# Designing a two-helix binder for a DUF1488 domain

The target is a DUF1488 domain-containing protein from Betaproteobacteria, and the sequence used here may be only one domain of it. DUF stands for "domain of unknown function", so the surface itself has to be the guide.

Target sequence: MKIEFIGPATIAEDGGINYPAKIDGRDLICHFSYEVLEDIDPEAFLGNSLEHFAKHQLALLSIAEQKILGGHAHSSKLQIFSNDLPSGWEHEER

The binder is a 64-residue minibinder that meets the target with two helices, called helix 1 and helix 2 below.

Starting design: SIKEIKRAFHESLRAFAREIIAGLEEWLANGGSEEEYKFLKELVLKIARKTKREFDAEIDRRNQ

Nothing described here has been made or tested in a lab; the structures and the binding effects are all computed.

The site mixes greasy and acidic residues. Target residues F45 and L46 offer hydrophobic surface, with P42 close by in sequence. Y34 adds an aromatic ring with a hydroxyl, and E35, E38, D39 and E43 bring negative charge. In the starting design, binder residues R14, R18 and I21 on helix 1 reach L46, while K41, L45, A48, R49 and K52 on helix 2 cover P42, F45 and the acids.

Each design below changes the running best, and a substitution is kept only if the new design is predicted to bind better.

## Around F45 and L46

Start with binder residue R14 on helix 1. It hydrogen-bonds to target Y34 and to the backbone of F45, and its side chain lies against L46. The substitution R14Q swaps a long, charged side chain for a shorter, neutral one. Relative to the starting design, is the R14Q variant a tighter or a looser binder of the target?

Prediction: Tighter. R14Q becomes part of the running best. Q14 keeps the hydrogen bond to the backbone of F45 and now packs against F45, though the bond to Y34 is gone. Nearby, binder H10 packs on Y34 and F45, and L13 on F45, while K52 loses its salt bridge with E38 and its packing on F45. A likely reason is that a neutral polar side chain suits this spot without needing an acidic partner.

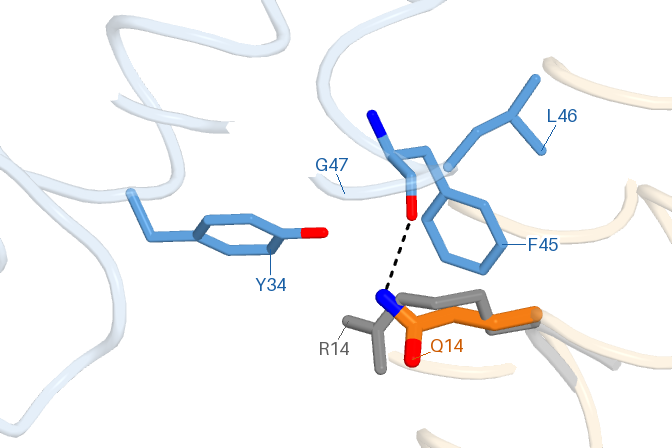
Close-up of R14Q near target residues Y34, F45, L46 and G47, with the old side chain in gray, the new one in orange and the target in blue. Here and below, any dashes link polar atoms that lie close in one sampled model; the text counts only contacts that most of the models share.

The next design changes two binder residues with no steady contact to the target: F16 on helix 1 and L43 on helix 2. F16K+L43Q replaces both hydrophobic side chains with polar ones. What does the pair do to affinity for the target?

Prediction: Lowers it, by a large margin. The running best keeps F16 and L43. The model can no longer place the binder reliably, so there are no new contacts to read. With no target contacts to lose, the harm may lie inside the binder, where greasy side chains often hold helices together. The two substitutions came together, so neither can be singled out.

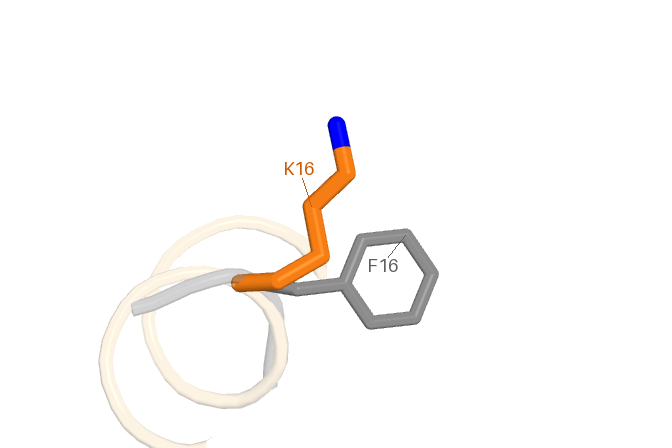
Close-up of F16K from the F16K+L43Q design, laid onto the earlier design's pose, with no target residue close enough to be drawn.

Binder L45, on helix 2, packs against target residues P42, E43, F45 and L46. L45I keeps the size and greasiness but moves the branch in the side chain. Will L45I let the binder engage the target more strongly?

Prediction: No, about as strongly. The running best stays as it was. I45 still packs on P42, E43 and L46 but gives up F45. The two side chains are equally hydrophobic, which probably explains why so little changes.

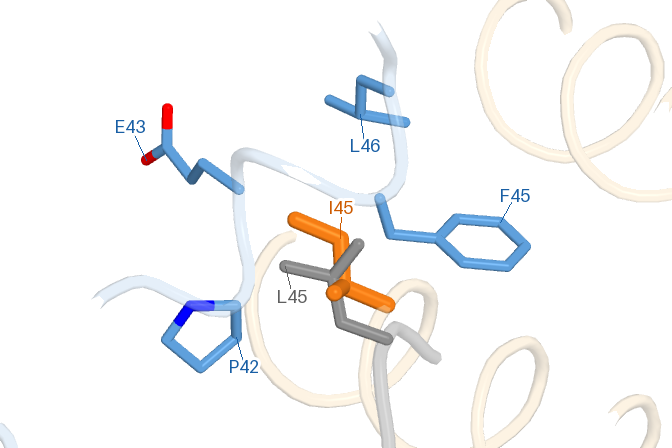
Close-up of L45I near target residues P42, E43, F45 and L46.

Back to position 14, where Q14 now hydrogen-bonds to the backbone of F45 and packs on its ring. Q14K brings back a long, positively charged side chain. True or false: Q14K would cost the binder some of its binding to the target.

Prediction: True, binding is lost, and Q14 stays. The modelled complex no longer has a trustworthy arrangement, so K14's contacts can't be described. Along with the first design, this suggests that a positive charge is a poorer fit here than a neutral amide.

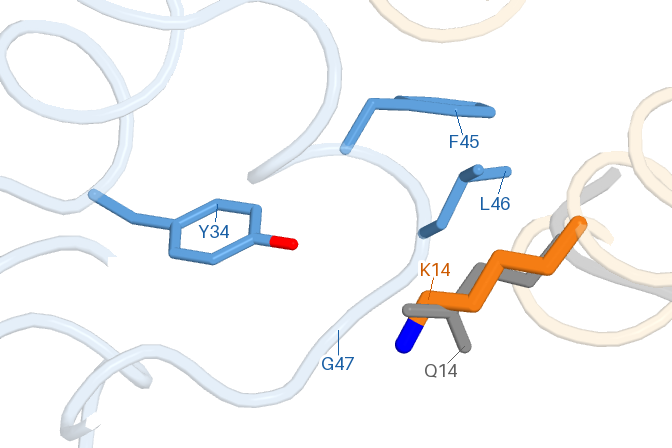
Close-up of Q14K near target residues Y34, F45, L46 and G47.

One residue back on helix 1, binder L13 packs on target F45. L13R puts a large charged side chain in its place. Relative to the running best, is the L13R variant a tighter or a looser binder of the target?

Prediction: Looser, by a wide margin. L13 is retained. No dependable placement of the binder comes out of the model. The likely problem is charge where a greasy contact had been.

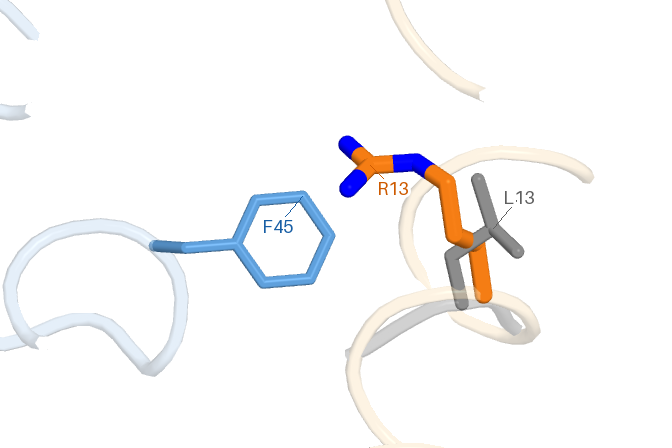
Close-up of L13R beside target residue F45, laid onto the earlier design's pose.

The next design combines A17L on helix 1 with L45I on helix 2. Binder A17 packs lightly on F45, and L45 covers P42, E43, F45 and L46. A17L adds greasy bulk. What does A17L+L45I do to affinity for the target?

Prediction: Lowers it. Neither substitution is carried forward. L17 touches both F45 and L46, I45 keeps only P42 and E43, and K52 gains packing on F45. Since L45I alone was about neutral, the added bulk of A17L is the likelier culprit, although A17L was never tried by itself. More greasy contact evidently doesn't guarantee better predicted binding.

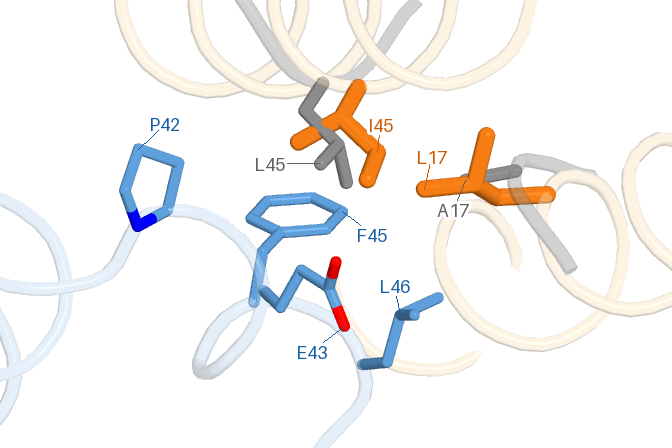
Close-up of A17L+L45I near target residues P42, E43, F45 and L46.

## The side facing Y34 and E38

Binder K50 sits on helix 2 without a steady contact to the target. K50P puts proline in the middle of that helix. Will K50P let the binder engage the target more strongly?

Prediction: No, far less strongly. K50 remains in the running best. The predicted complex loses its defined arrangement. Proline is a poor fit inside a helix, so the likely damage is to helix 2 itself, which carries much of the interface.

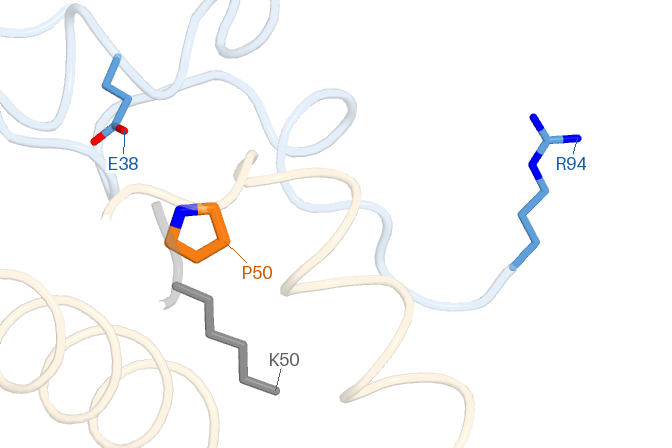
Close-up of K50P, with target residues E38 and R94 drawn.

Binder H10, on helix 1, hydrogen-bonds to target Y34 and packs on Y34 and F45. H10W offers a larger aromatic surface. True or false: H10W would cost the binder some of its binding to the target.

Prediction: False; binding is retained, at about the same level. With no gain, H10 stays. W10 still packs on Y34 and F45 but loses the hydrogen bond to Y34, while K52 picks up packing on F45. Extra aromatic surface may be roughly offsetting the lost polar contact.

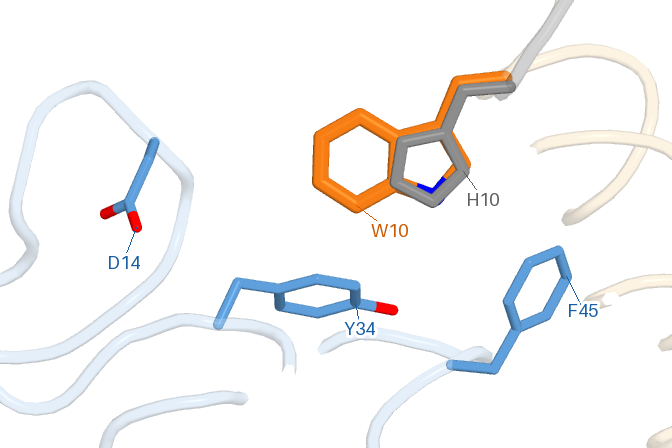
Close-up of H10W near target residues D14, Y34 and F45.

Binder K52, near the later part of helix 2, makes only slight contact with target E35 and F45. K52Y trades its positive charge for an aromatic ring. Relative to the running best, is the K52Y variant a tighter or a looser binder of the target?

Prediction: Much looser. K52 is kept. The model gives no reliable pose for Y52. Losing a positive charge near acidic residues may contribute, but such slight contacts don't really explain so large a drop.

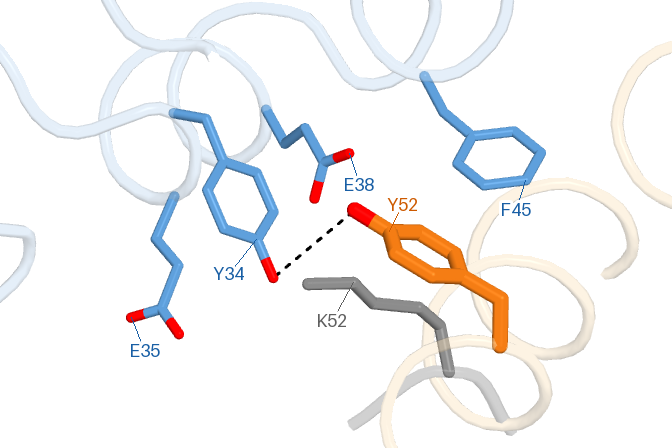
Close-up of K52Y near target residues Y34, E35, E38 and F45.

## Greasy contacts on both helices

Binder L13 comes up again, still packed on target F45. This time L13S makes the side chain small and polar, without adding charge. What does L13S do to affinity for the target?

Prediction: Lowers it sharply, so L13 stays put. Again the binder has no well-defined place on the target. Serine is both smaller and more polar than leucine, so lost hydrophobic contact is a plausible cause.

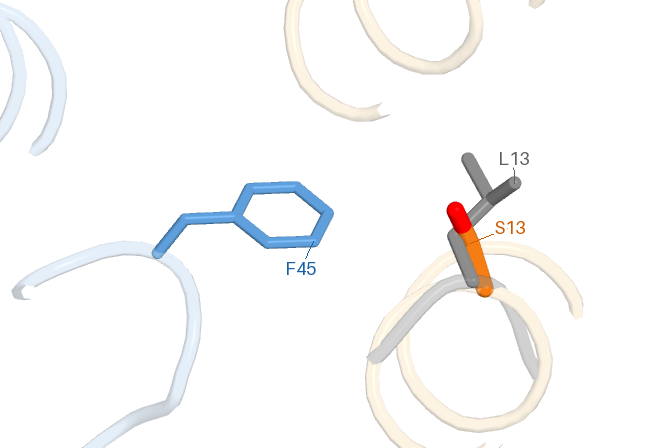
Close-up of L13S beside target residue F45, laid onto the earlier design's pose.

On helix 2, the small binder residue A48 packs against F45. A48E introduces a longer side chain with a negative charge. Will A48E let the binder engage the target more strongly?

Prediction: No, much less strongly. The running best retains A48. The interface can't be modelled with any certainty. Glutamate is bulkier than alanine, and its charge is a poor match for an aromatic ring on a target surface rich in acids.

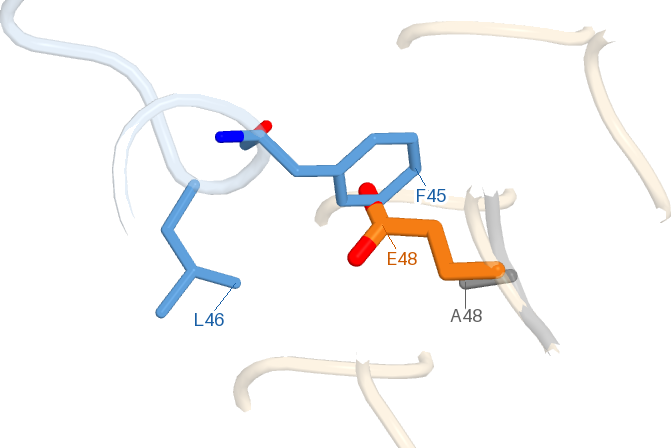
Close-up of A48E near target residues F45 and L46, laid onto the earlier design's pose.

Binder L45 still covers P42, E43, F45 and L46. L45K keeps a long side chain but ends it in a positive charge, with target E43 nearby. True or false: L45K would cost the binder some of its binding to the target.

Prediction: True, and the loss is large. L45 stays. The model finds no convincing pose for K45. A nearby acid apparently doesn't make up for placing charge among P42, F45 and L46, while isoleucine, which stays greasy, was tolerated here.

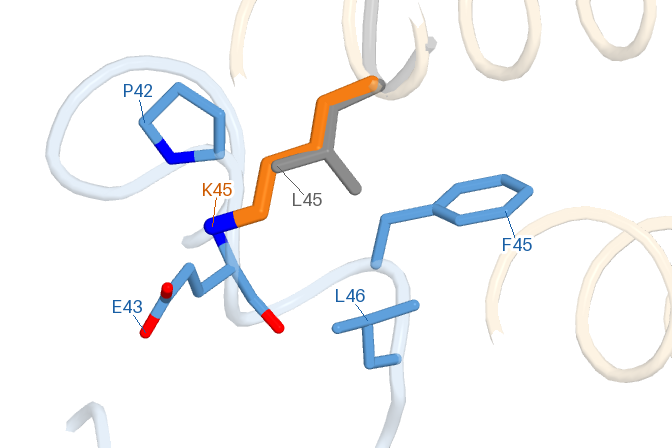
Close-up of L45K near target residues P42, E43, F45 and L46, laid onto the earlier design's pose.

The next design pairs A48Q with R53D, both on helix 2. Binder A48 packs on F45; R53 has no steady target contact. The first substitution adds polar bulk without charge, and the second turns a positive charge negative. Relative to the running best, is the A48Q+R53D variant a tighter or a looser binder of the target?

Prediction: Looser, and by a lot. Both original residues stay. No firm binding arrangement is predicted. Polar bulk at 48 and negative charge at 53, facing an acidic target, could each hurt, and this design can't separate them.

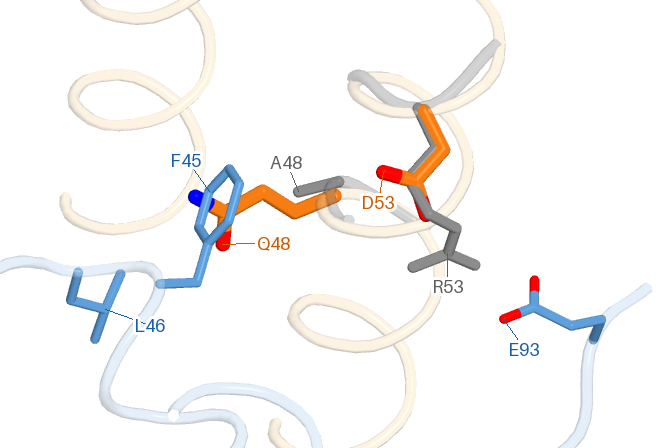
Close-up of A48Q+R53D with target residues F45, L46 and E93, laid onto the earlier design's pose.

## Charged and polar anchors

Binder R18, on helix 1, hydrogen-bonds to the backbone of target L46 and packs against its side chain. R18Y substitutes an aromatic ring with a hydroxyl. What does R18Y do to affinity for the target?

Prediction: Lowers it greatly, leaving R18 in place. The predicted binding mode dissolves. Tyrosine lacks arginine's length and charge, and probably can't stand in for it beside L46.

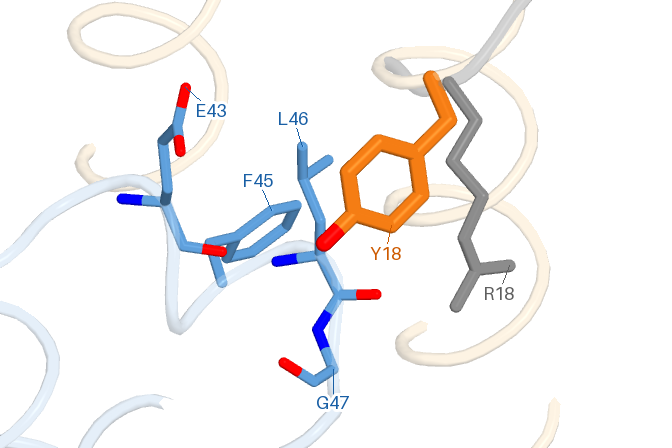
Close-up of R18Y near target residues E43, F45, L46 and G47, laid onto the earlier design's pose.

Binder R49, on helix 2, forms salt bridges with target E38 and D39 and packs on E38, P42 and F45. R49Y could still offer a flat surface to F45, but without the charge. Will R49Y let the binder engage the target more strongly?

Prediction: No, far less strongly. R49 is kept. The computed complex has no settled geometry. The simplest reading is that a neutral ring can't replace a positive charge facing two acids.

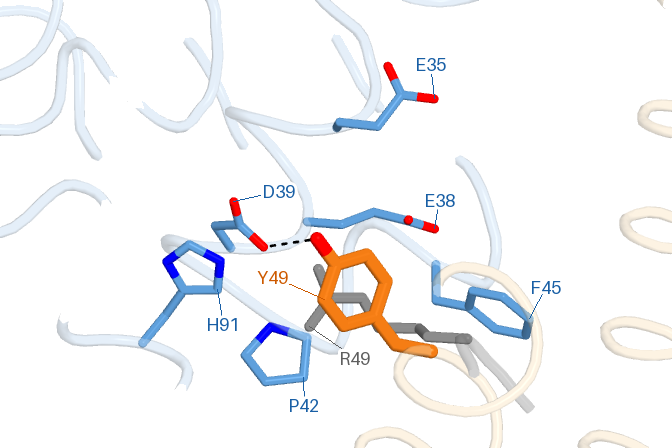
Close-up of R49Y near target residues E35, E38, D39, P42, F45 and H91.

The next design joins L13M on helix 1 with K41Y on helix 2. Binder L13 packs on F45, and K41 packs on target E43 and forms a salt bridge with it. True or false: L13M+K41Y would cost the binder some of its binding to the target.

Prediction: True, a great deal of it. L13 and K41 both stay. The model can't settle on a pose. K41Y removes a charge that was paired with E43, which may matter most, since methionine is still hydrophobic; but the two weren't tested apart.

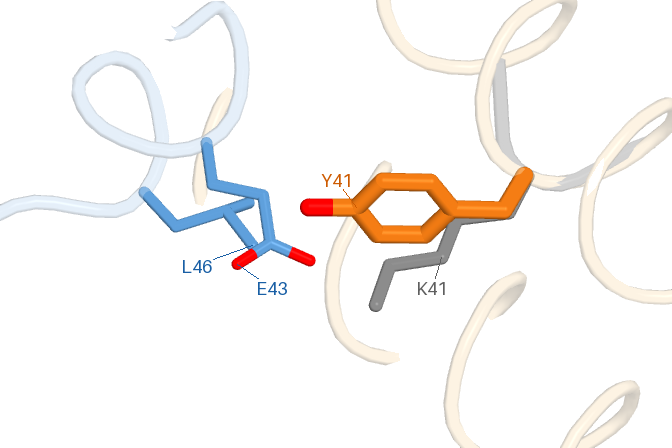
Close-up of K41Y from the L13M+K41Y design, near target residues E43 and L46, laid onto the earlier design's pose.

## The first half of helix 1

H10K is now combined with L45I. Binder H10 hydrogen-bonds to Y34 and packs on Y34 and F45; L45 packs on P42, E43, F45 and L46. Relative to the running best, is the H10K+L45I variant a tighter or a looser binder of the target?

Prediction: Tighter. Both substitutions join the running best. K10 still packs on Y34 and F45, and it gains a salt bridge with target E38 in place of the hydrogen bond to Y34. I45 keeps P42, E43 and L46, while L13 loses its packing on F45. Because L45I alone was about neutral, H10K and its new charge pairing are the likelier source of the gain, though H10K wasn't tried alone.

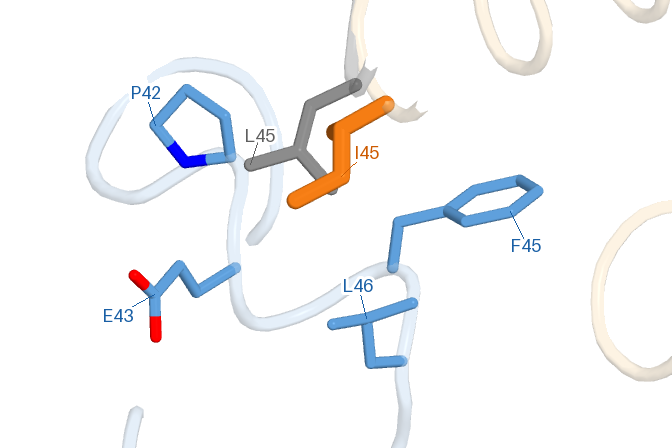
Close-up of L45I from the H10K+L45I design, near target residues P42, E43, F45 and L46.

Binder K3, near the start of helix 1, has no steady target contact. K3I replaces its charge with a branched, greasy side chain. What does K3I do to affinity for the target?

Prediction: Raises it, and K3I is carried forward. I3 makes only a glancing contact with target E13, and I45 loses its packing on E43. The contacts don't account for the improvement, so the cause remains open.

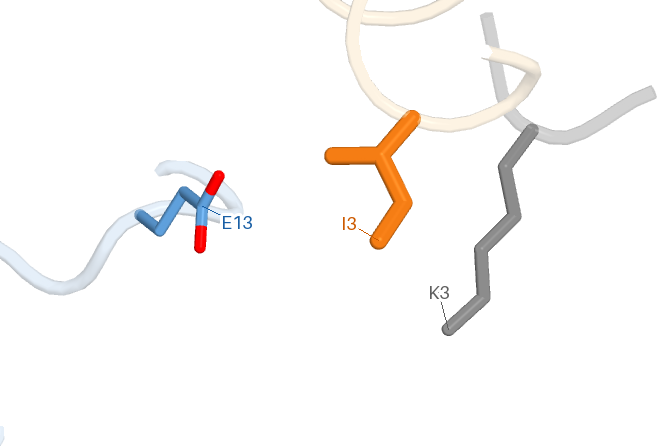
Close-up of K3I near target residue E13.

Binder I5, two residues along, has no steady target contact either. I5E exchanges a greasy side chain for a negatively charged one. Will I5E let the binder engage the target more strongly?

Prediction: No, about as strongly. I5 stays in the running best. E5 makes no steady contact with the target, which fits the lack of change.

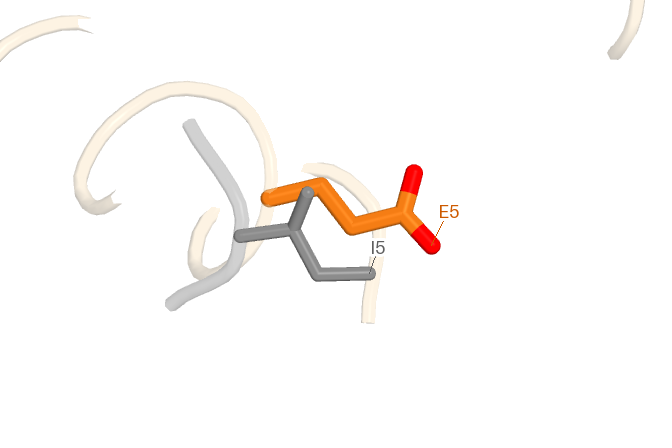
Close-up of I5E, with no target residue close enough to be drawn.

## The final design

The overall best is the running best carrying K3I, H10K, R14Q and L45I. It is predicted to bind far better than the starting design, with a confidently modelled interface.

Final design: SIIEIKRAFKESLQAFAREIIAGLEEWLANGGSEEEYKFLKELVIKIARKTKREFDAEIDRRNQ

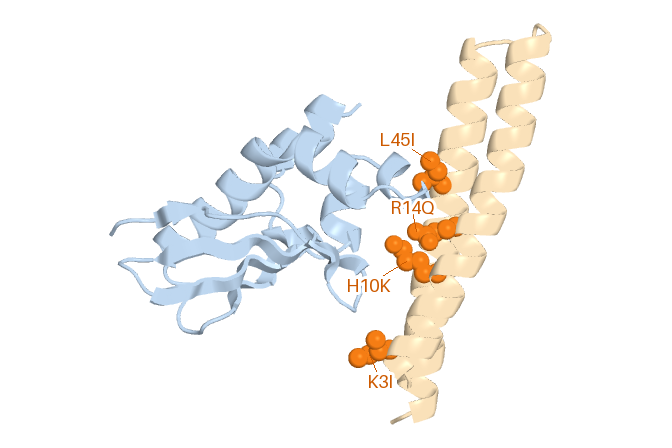
The whole final complex, with the target in pale blue, the binder in pale orange, and the side chains that differ from the start shown as orange spheres.

## What this target wants from a binder

The predictions favor a binder that keeps hydrophobic side chains near F45, L46 and P42 and positive charges opposite the acids.

On helix 2, position 45 accepts leucine or isoleucine but not lysine. Position 48 is best left as alanine: glutamate is predicted to be very damaging, and glutamine also fared badly, though alongside R53D. On helix 1, leucine is favored at 13 over arginine or serine. Its packing on F45 is absent from the final design, so it may matter for more than that contact. Greasy bulk isn't always welcome, as A17L hints, but that substitution was tried only together with L45I.

For charge, keep arginine at 49 to meet E38 and D39, and lysine at 41 to meet E43, remembering that K41Y was tested only with L13M. Lysine at 10 probably helps by pairing with E38, while histidine and tryptophan look equivalent there. Lysine is preferred to tyrosine at 52, for reasons the contacts leave unclear.

Positive charge isn't the answer everywhere. Position 14 favors neutral glutamine, which hydrogen-bonds to the backbone of F45, over arginine or lysine. Position 18 favors arginine over tyrosine, with its hydrogen bond to the backbone of L46.

Finally, look beyond the contacts. Avoid proline at 50, and be wary of polar substitutions at 16 and 43, which failed as a pair. Isoleucine at 3 is favored without a clear explanation, and position 5 seems indifferent to the one change tried.